The target was dihydroorotate dehydrogenase from Candidatus Pelagibacterales, and the sequence shown may be a single domain of it.

Target sequence: MNFDFVYKICTKSEWSEAKQNNVFKGTALDLKDGYIHFSDKDQVKQTLNKFYINQTNLIILKVDALKLKNLVWEQSTDGNMFPHLYSDLDLDFVVKEYMIDLKDDGKHNLPDEL

Starting nanobody (VHH), numbered sequentially along the chain: EVQLVESGGGLVQAGGSLRLSCAASGFTNEELIDYWYRQAPGKEREWVAAINQGGRQNYADSVKGRFTISRDNSKNTVYLQMNSLKPEDTAVYYCNVIVKGLGGKIKNYWGQGTQVTVSS

Co-folded model of the target and the binder:
């Protein structure tokens, strides 16, 4: 079902730190912008290609969107709407983790089903 | 073009009930999540409740147990049943709909708002 889940891209080290702290406060960009950047299922590939090209050690977190009380859909500079979380992310709302690998073209292998 | 029309607001005594409706028209798109927000005078707009197309719901702590969001897919209408109303619930209530349109582009629509006034 669309809009049941939103997806957070971060590094394995960022996720490991979040697990140690029992809360995800956001990536460096999230902290700079003041909210956690998420993607809809169909936006994940675009986000990887635009902001994470050539980067290794990435993980995708599948998050239950209906449990996110401060999730707001806002327009980005490209005119598309993206989900932004104006709070910390409770780890209990993360339902799945996907380790993703860099391909030879600098893009990432996505799982068949997100 | 999608249009959202809220209705059902009005003046009610504390402890009373109201049912708000948000009727959507012009939908040619599929996938929806619906929100209710409210804005009291001099305050920022606050989230109240959400429902997705599958009927999963979530509520702000301040209304949990008193308000119920529901959806009638055949009428393309979302409801907010508000029970045990308090003067603090006085606000303009807005519906907000997120849709995925042609080409997977996500769009965000807001209604005009409906006034709810709860007197003591």
């Amino acid at each position: 079902m669309n809009f049941d889940f939103v997806y957070k891209i971060c590094t394995k080290s960022e996720w490991s730190e979040a697990k140690q702290n029992n809360v995800f406060k956001g990536t460096a960009l999230d902290l700079k912008d003041g909210y956690i950047h998420f993607s809809d299922k169909d936006q994940v590939k675009q986000t990887l290609n635009k902001f994470y090209i050539n980067q290794t050690n990435l993980i995708i977190l599948k998050v239950d969107a209906l449990k996110l009380k401060n999730l707001v859909w806002e327009q980005s500079t490209d005119g598309n709407m993206f989900p932004h979380l104006y709070s910390d992310l409770d780890l209990d709302f993360v339902v799945k983790e996907y380790m993703i690998d860099l391909k030879d073209d600098g893009k990432h292998n996505l799982p068949d089903e997100l | 073009e999608v249009q959202l029309v809220e209705s059902g607001g009005g003046l009610v005594q504390a402890g009373g009930s109201l049912r708000l409706s948000c009727a959507a028209s012009g939908f040619t798109n599929e996938e929806l999540i619906d929100y209710w927000y409210r804005q009291a005078p001099g305050k920022e707009r606050e989230w109240v409740a959400a429902i997705n197309q599958g009927g999963r719901q979530n509520y702000a702590d301040s209304v949990k147990g008193r308000f119920t969001i529901s959806r009638d897919n055949s009428k393309n209408t979302v409801y907010l049943q508000m029970n045990s109303l308090k003067p603090e619930d006085t606000a303009v209530y807005y519906c907000n709909v997120i849709v995925k349109g042609l080409g997977g582009k996500i769009k965000n629509y807001w209604g005009q708002g409906t006034q709810v006034t709860v007197s003591s």

All structures and outcomes here were computed, so each verdict reflects a predicted interface and not a measured affinity.

## Round 1: I33P

The CDR1 mutation I33P was predicted to impair binding severely relative to the starting design, which served as the reference. The nanobody's I33 had rested against target F3 and L66, whereas the proline variant could not be placed reliably. Proline shortens the hydrophobic side chain and constrains the backbone, and either change may have disturbed this contact.

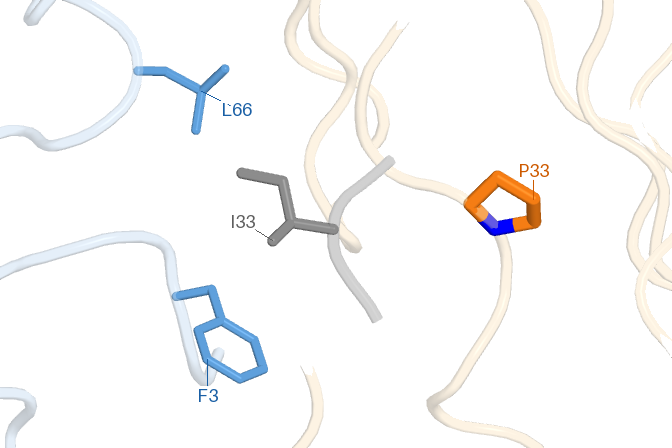
I33P near target F3 and L66, overlaid on the earlier pose, with the old side chain gray, the new one orange and target residues blue. Throughout, dashed lines are the polar contacts of just the one model drawn; only those that persist from model to model count as bonds in the text.

## Round 2: N52H and G54E

Together, N52H and G54E in CDR2 were predicted to impair binding greatly. N52 had hydrogen-bonded to target D4 and lain against L66, while G54 only grazed target M1. The variant's pose was uncertain. A histidine ring might crowd the site, and glutamate might be repelled by the acidic D4, but this round could not separate the effects.

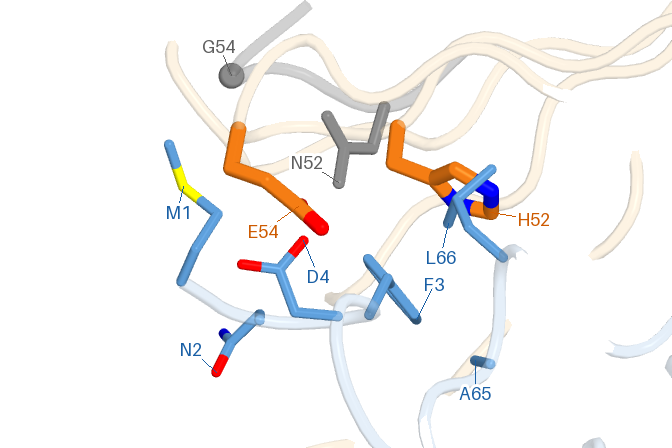
N52H and G54E overlaid on the earlier pose, near target M1, F3, D4 and L66.

## Round 3: N58L

N58L, also in CDR2, was predicted to impair binding. The asparagine had touched target L66 and hydrogen-bonded to its backbone. Leucine is similar in size but cannot form that bond, a plausible reason for the decline, although no dependable pose was available to confirm it.

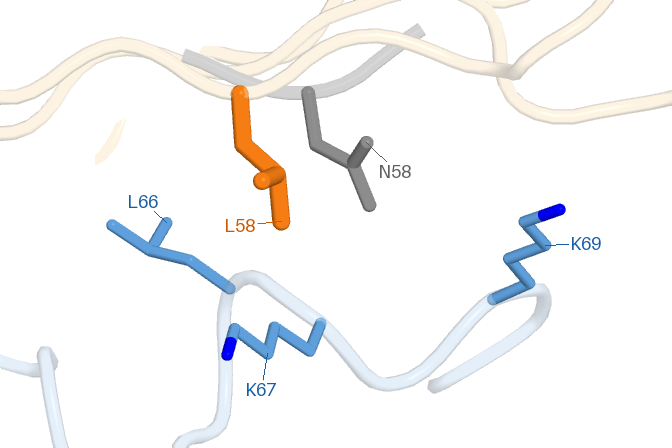
N58L beside target L66, K67 and K69.

## Round 4: Q57T

The CDR2 mutation Q57T was predicted to improve binding and became part of the reference. Neither residue made lasting contact with the target, so the contacts did not explain the gain. Threonine favors extended backbone conformations and may have steadied the neighboring R56 and N58, which did reach the target.

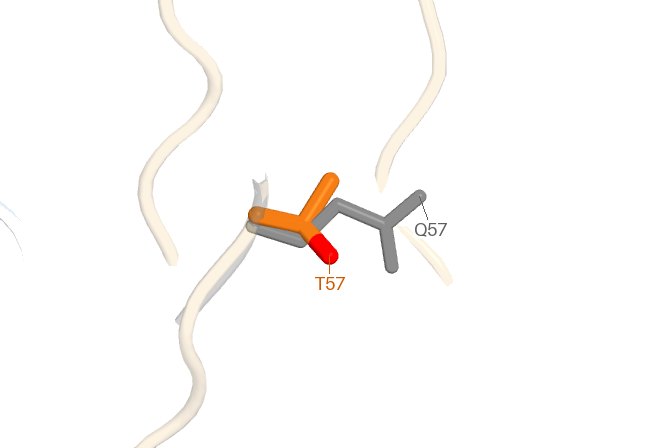
Q57T, with no target residue close enough to be drawn.

## Round 5: G54T

G54T in CDR2 was predicted to impair binding, and the reference kept its glycine. Neither residue engaged the target consistently, leaving no contact to account for the result. Glycine permits backbone angles that other residues resist, so the cost may have arisen within the loop.

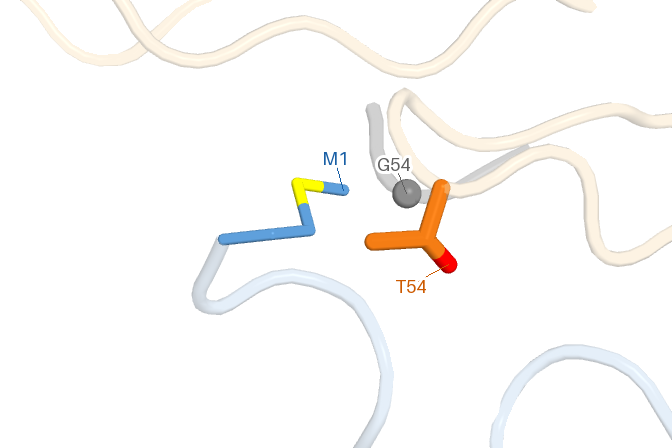
G54T near target M1.

## Round 6: N58G and V99P

Combining N58G in CDR2 with V99P in CDR3 was predicted to impair binding sharply. Glycine removed the side chain that had bonded to the backbone of target L66. V99 had only brushed target F3, but proline could have distorted the loop between the interface residues I98 and K100. With the pose unresolved, either mutation could have been responsible.

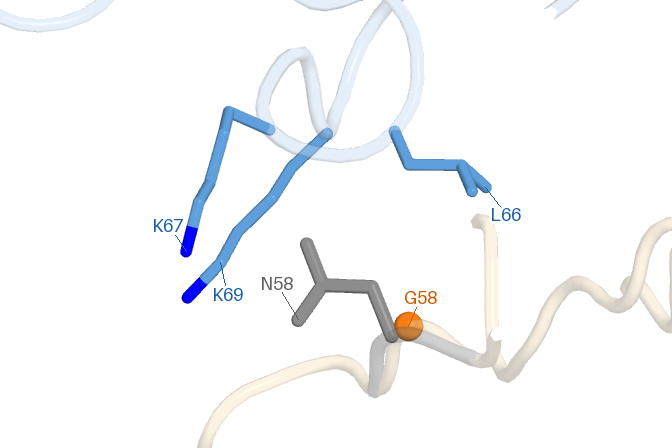
N58G overlaid on the earlier pose, beside target L66, K67 and K69.

## Round 7: R56Q and N58D

The CDR2 pair R56Q and N58D was predicted to impair binding by a wide margin, and it yielded no reliable pose. R56 had formed a salt bridge with target D64 and lain along L66. Glutamine lacks the charge for that bridge, and aspartate, though shaped like asparagine, cannot donate a side-chain hydrogen bond to the L66 backbone. Both changes also made the loop less positive near an acidic residue, and their contributions were not separated.

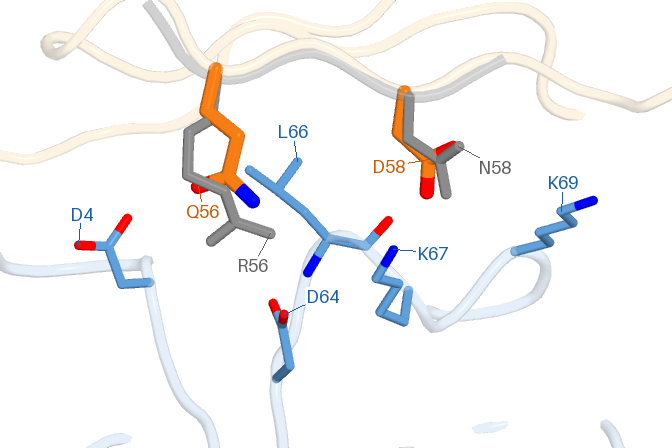
R56Q and N58D overlaid on the earlier pose, near target D4, D64, L66 and K69.

## Round 8: I33Y

I33Y in CDR1 was predicted to impair binding. The tyrosine retained isoleucine's contact with target F3 and added a hydrogen bond to the F3 backbone. Elsewhere, however, the nanobody's Y35 lost its hydrogen bond and packing with target W73, and I106 lost its backbone hydrogen bond to target N80. The bulky ring probably shifted the fit, so that a local gain came at a greater cost across the interface.

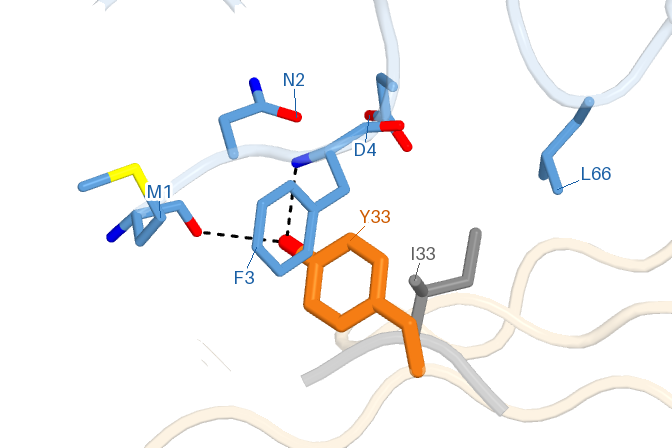
I33Y with target M1, N2, F3, D4 and L66.

## Round 9: L32R and I106V

L32R in CDR1 and I106V in CDR3 were together predicted to leave binding essentially unchanged, and neither was retained. Position 32 stayed at the fringe of target F3. Valine at 106 kept the contacts with target W73 and M81 and the backbone hydrogen bond to N80, while exchanging D40 for F3. The nanobody's Y35 again lost its interactions with W73. A smaller branched side chain thus seemed tolerable at 106, at least in this pairing.

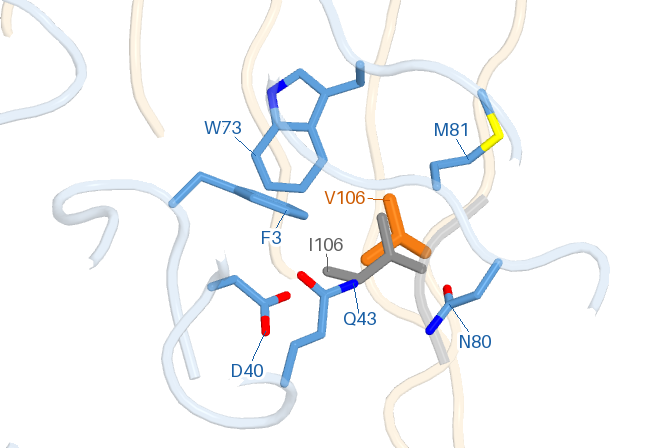
I106V among target F3, D40, W73, N80 and M81.

## Round 10: N58Y

For N58Y in CDR2, the prediction was that binding would be heavily impaired. The variant had no trustworthy pose. Tyrosine can donate a hydrogen bond, but its hydroxyl lies much farther out than the asparagine amide that had reached the backbone of target L66. Together with the leucine result, this suggested that the site required both a donor and a short reach.

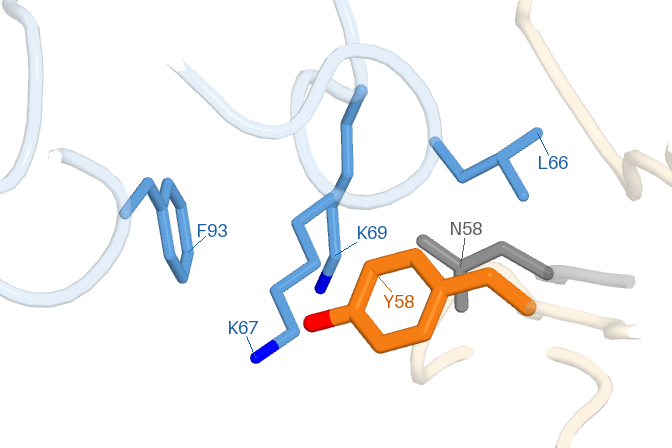
N58Y near target L66, K67, K69 and F93.

## Round 11: I33L and I106H

Pairing I33L in CDR1 with I106H in CDR3 was predicted to impair binding strongly, and the variant's placement was uncertain. I33 had contacted target F3, while I106 had nestled against target D40, W73 and M81. Leucine moves the branch point of the side chain, and histidine puts a polar ring into a largely hydrophobic site. Either could have spoiled the fit.

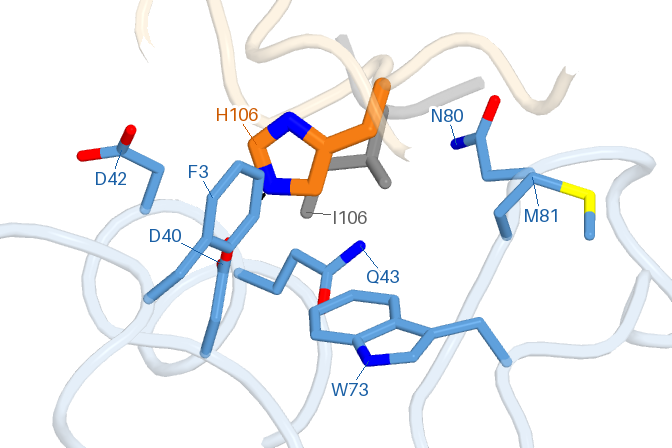
I106H among target F3, D40, D42, W73, N80 and M81.

## Round 12: R56Y and Y59Q

R56Y and Y59Q, both in CDR2, were predicted to impair binding substantially. No convincing pose emerged. Tyrosine at 56 could not replace the salt bridge to target D64, while Y59 had made only marginal contact with target K69. As in round 7, the decline was consistent with a need for positive charge at 56, but arginine was never replaced alone.

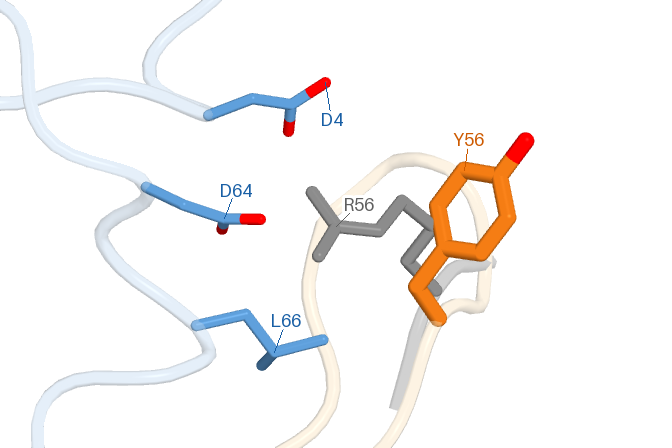
R56Y beside target D4, D64 and L66.

## Round 13: N52H

On its own, N52H in CDR2 was predicted to impair binding severely. The variant again lacked a reliable pose, indicating that histidine could have sufficed to cause the result in round 2. Asparagine had fitted beside target D4 and L66, and the larger, rigid ring probably needed more room than this site offered.

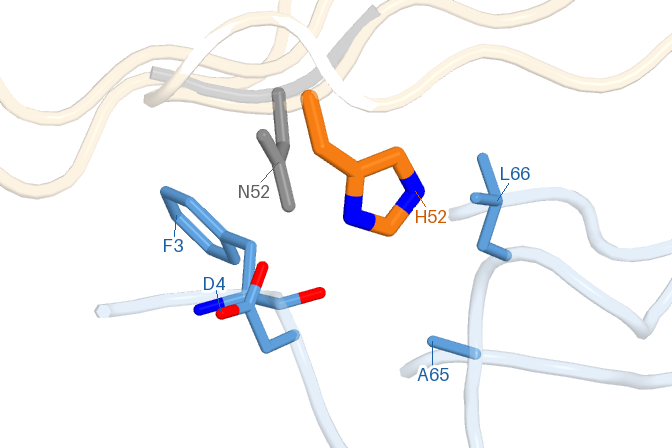
N52H near target F3, D4, A65 and L66.

## Round 14: N52S and N108A

N52S in CDR2 and N108A in CDR3 were jointly predicted to improve binding, and both entered the reference. Serine stayed against target L66 but gave up the hydrogen bond to D4. Alanine remained beside target M81 but lost the hydrogen bond to the W73 backbone. These losses did not explain the gain, which could not be assigned to either mutation. Smaller side chains may have allowed a closer fit, suggesting that size mattered more at 52 than the bond to D4.

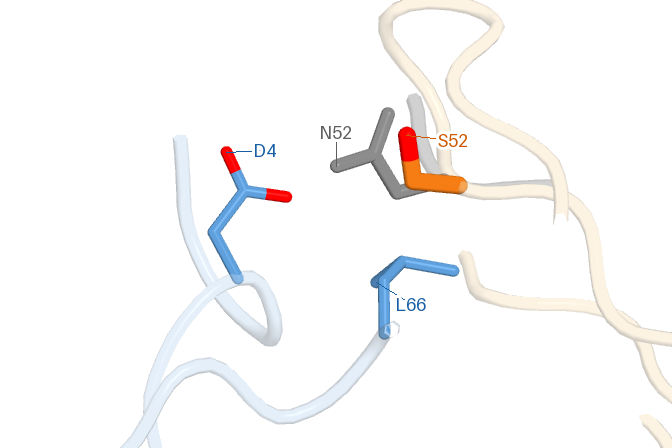
N52S beside target D4 and L66.

## Round 15: K105R

The CDR3 mutation K105R was predicted to improve binding and was carried forward. Lysine had rested against target N80, whereas arginine hydrogen-bonded to the backbone of target D78. Arginine preserves the positive charge and offers a broader hydrogen-bonding group, which may have suited this target loop.

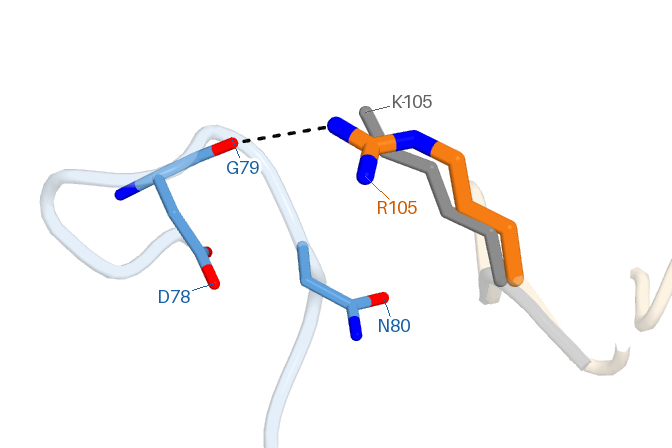
K105R near target D78, G79 and N80.

## Round 16: I33L and G54T

Introducing I33L in CDR1 with G54T in CDR2 was predicted to impair binding greatly. I33 had fitted against target F3 and L66, but leucine only skimmed L66 and W73. Threonine at 54 made faint contact with target M1 and D4. The nanobody's S52 gained a hydrogen bond to D4, yet K100 lost its hydrogen bond and packing with target N2, and I106 lost contact with F3. G54T had been unfavorable alone, so leucine could not take all the blame, although the lost F3 contacts suggested that isoleucine's shape mattered.

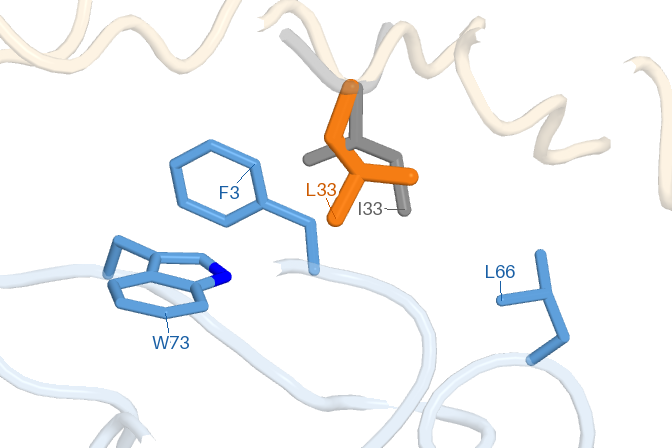
I33L near target F3, L66 and W73.

## Round 17: L32Y and I98V

L32Y in CDR1 and I98V in CDR3 were predicted to improve binding, and the pair joined the reference. Tyrosine, like leucine, made only glancing contact with target F3. Valine preserved the hydrophobic contacts with target F3 and W73, and the framework residue W47 gained contact with target N70. A slight resettling of the nanobody may have helped, but neither mutation was tested alone.

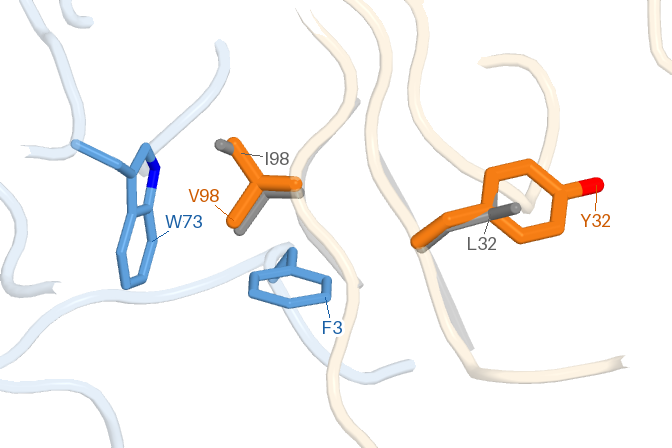
L32Y and I98V with target F3 and W73.

## Final design

The best design overall came from round 17 and carried L32Y, N52S, Q57T, I98V, K105R and N108A. These mutations were predicted to improve binding greatly over the start, and the interface was modelled with confidence. In this model R105 lay against target N80 without the bond to D78, so that bond remained a tentative explanation for round 15.

Final sequence: EVQLVESGGGLVQAGGSLRLSCAASGFTNEEYIDYWYRQAPGKEREWVAAISQGGRTNYADSVKGRFTISRDNSKNTVYLQMNSLKPEDTAVYYCNVVVKGLGGRIKAYWGQGTQVTVSS

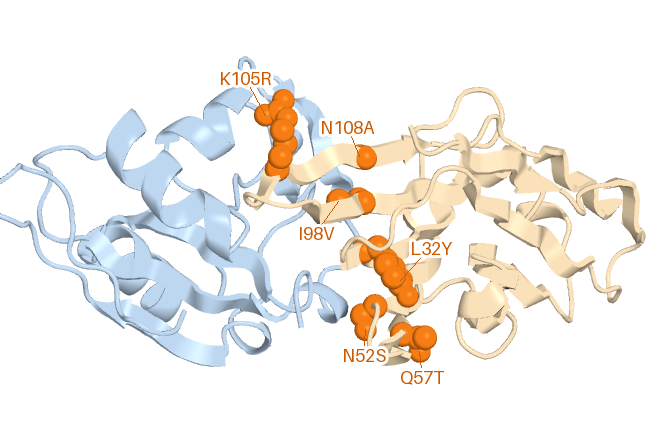
The final complex, with the target pale blue, the nanobody pale orange and side chains that differ from the start shown as orange spheres.

## What the predictions favored

The predictions favored compact hydrophobic side chains against target F3, W73 and M81, supplied by the nanobody's I33, V98, I106 and A108. Around target L66, they favored a small residue at 52 and asparagine at 58, whose short amide reached the target backbone. Threonine at 57 and arginine at 105 each helped individually, while glycine was preferred at 54.

Complementary charges framed this core, with the nanobody's R56 paired with target D64, K100 with D40 and D42, and D61 with K69. Hydrogen bonds also linked the nanobody's E31 to target N2, Y35 to W73, Y37 to the L71 backbone, and the I106 backbone to N80 and M81. Of these nanobody positions, only 56 and 106 were varied.

The predictions argued against proline or tyrosine at 33, histidine at 52, threonine at 54, and leucine or tyrosine at 58. Leucine at 33, histidine at 106, proline at 99 and loss of the charge at 56 were also disfavored, though only in combination with other mutations. Overall, the models favored preserving the fit around target F3, L66 and W73 over adding bulk to gain a hydrogen bond.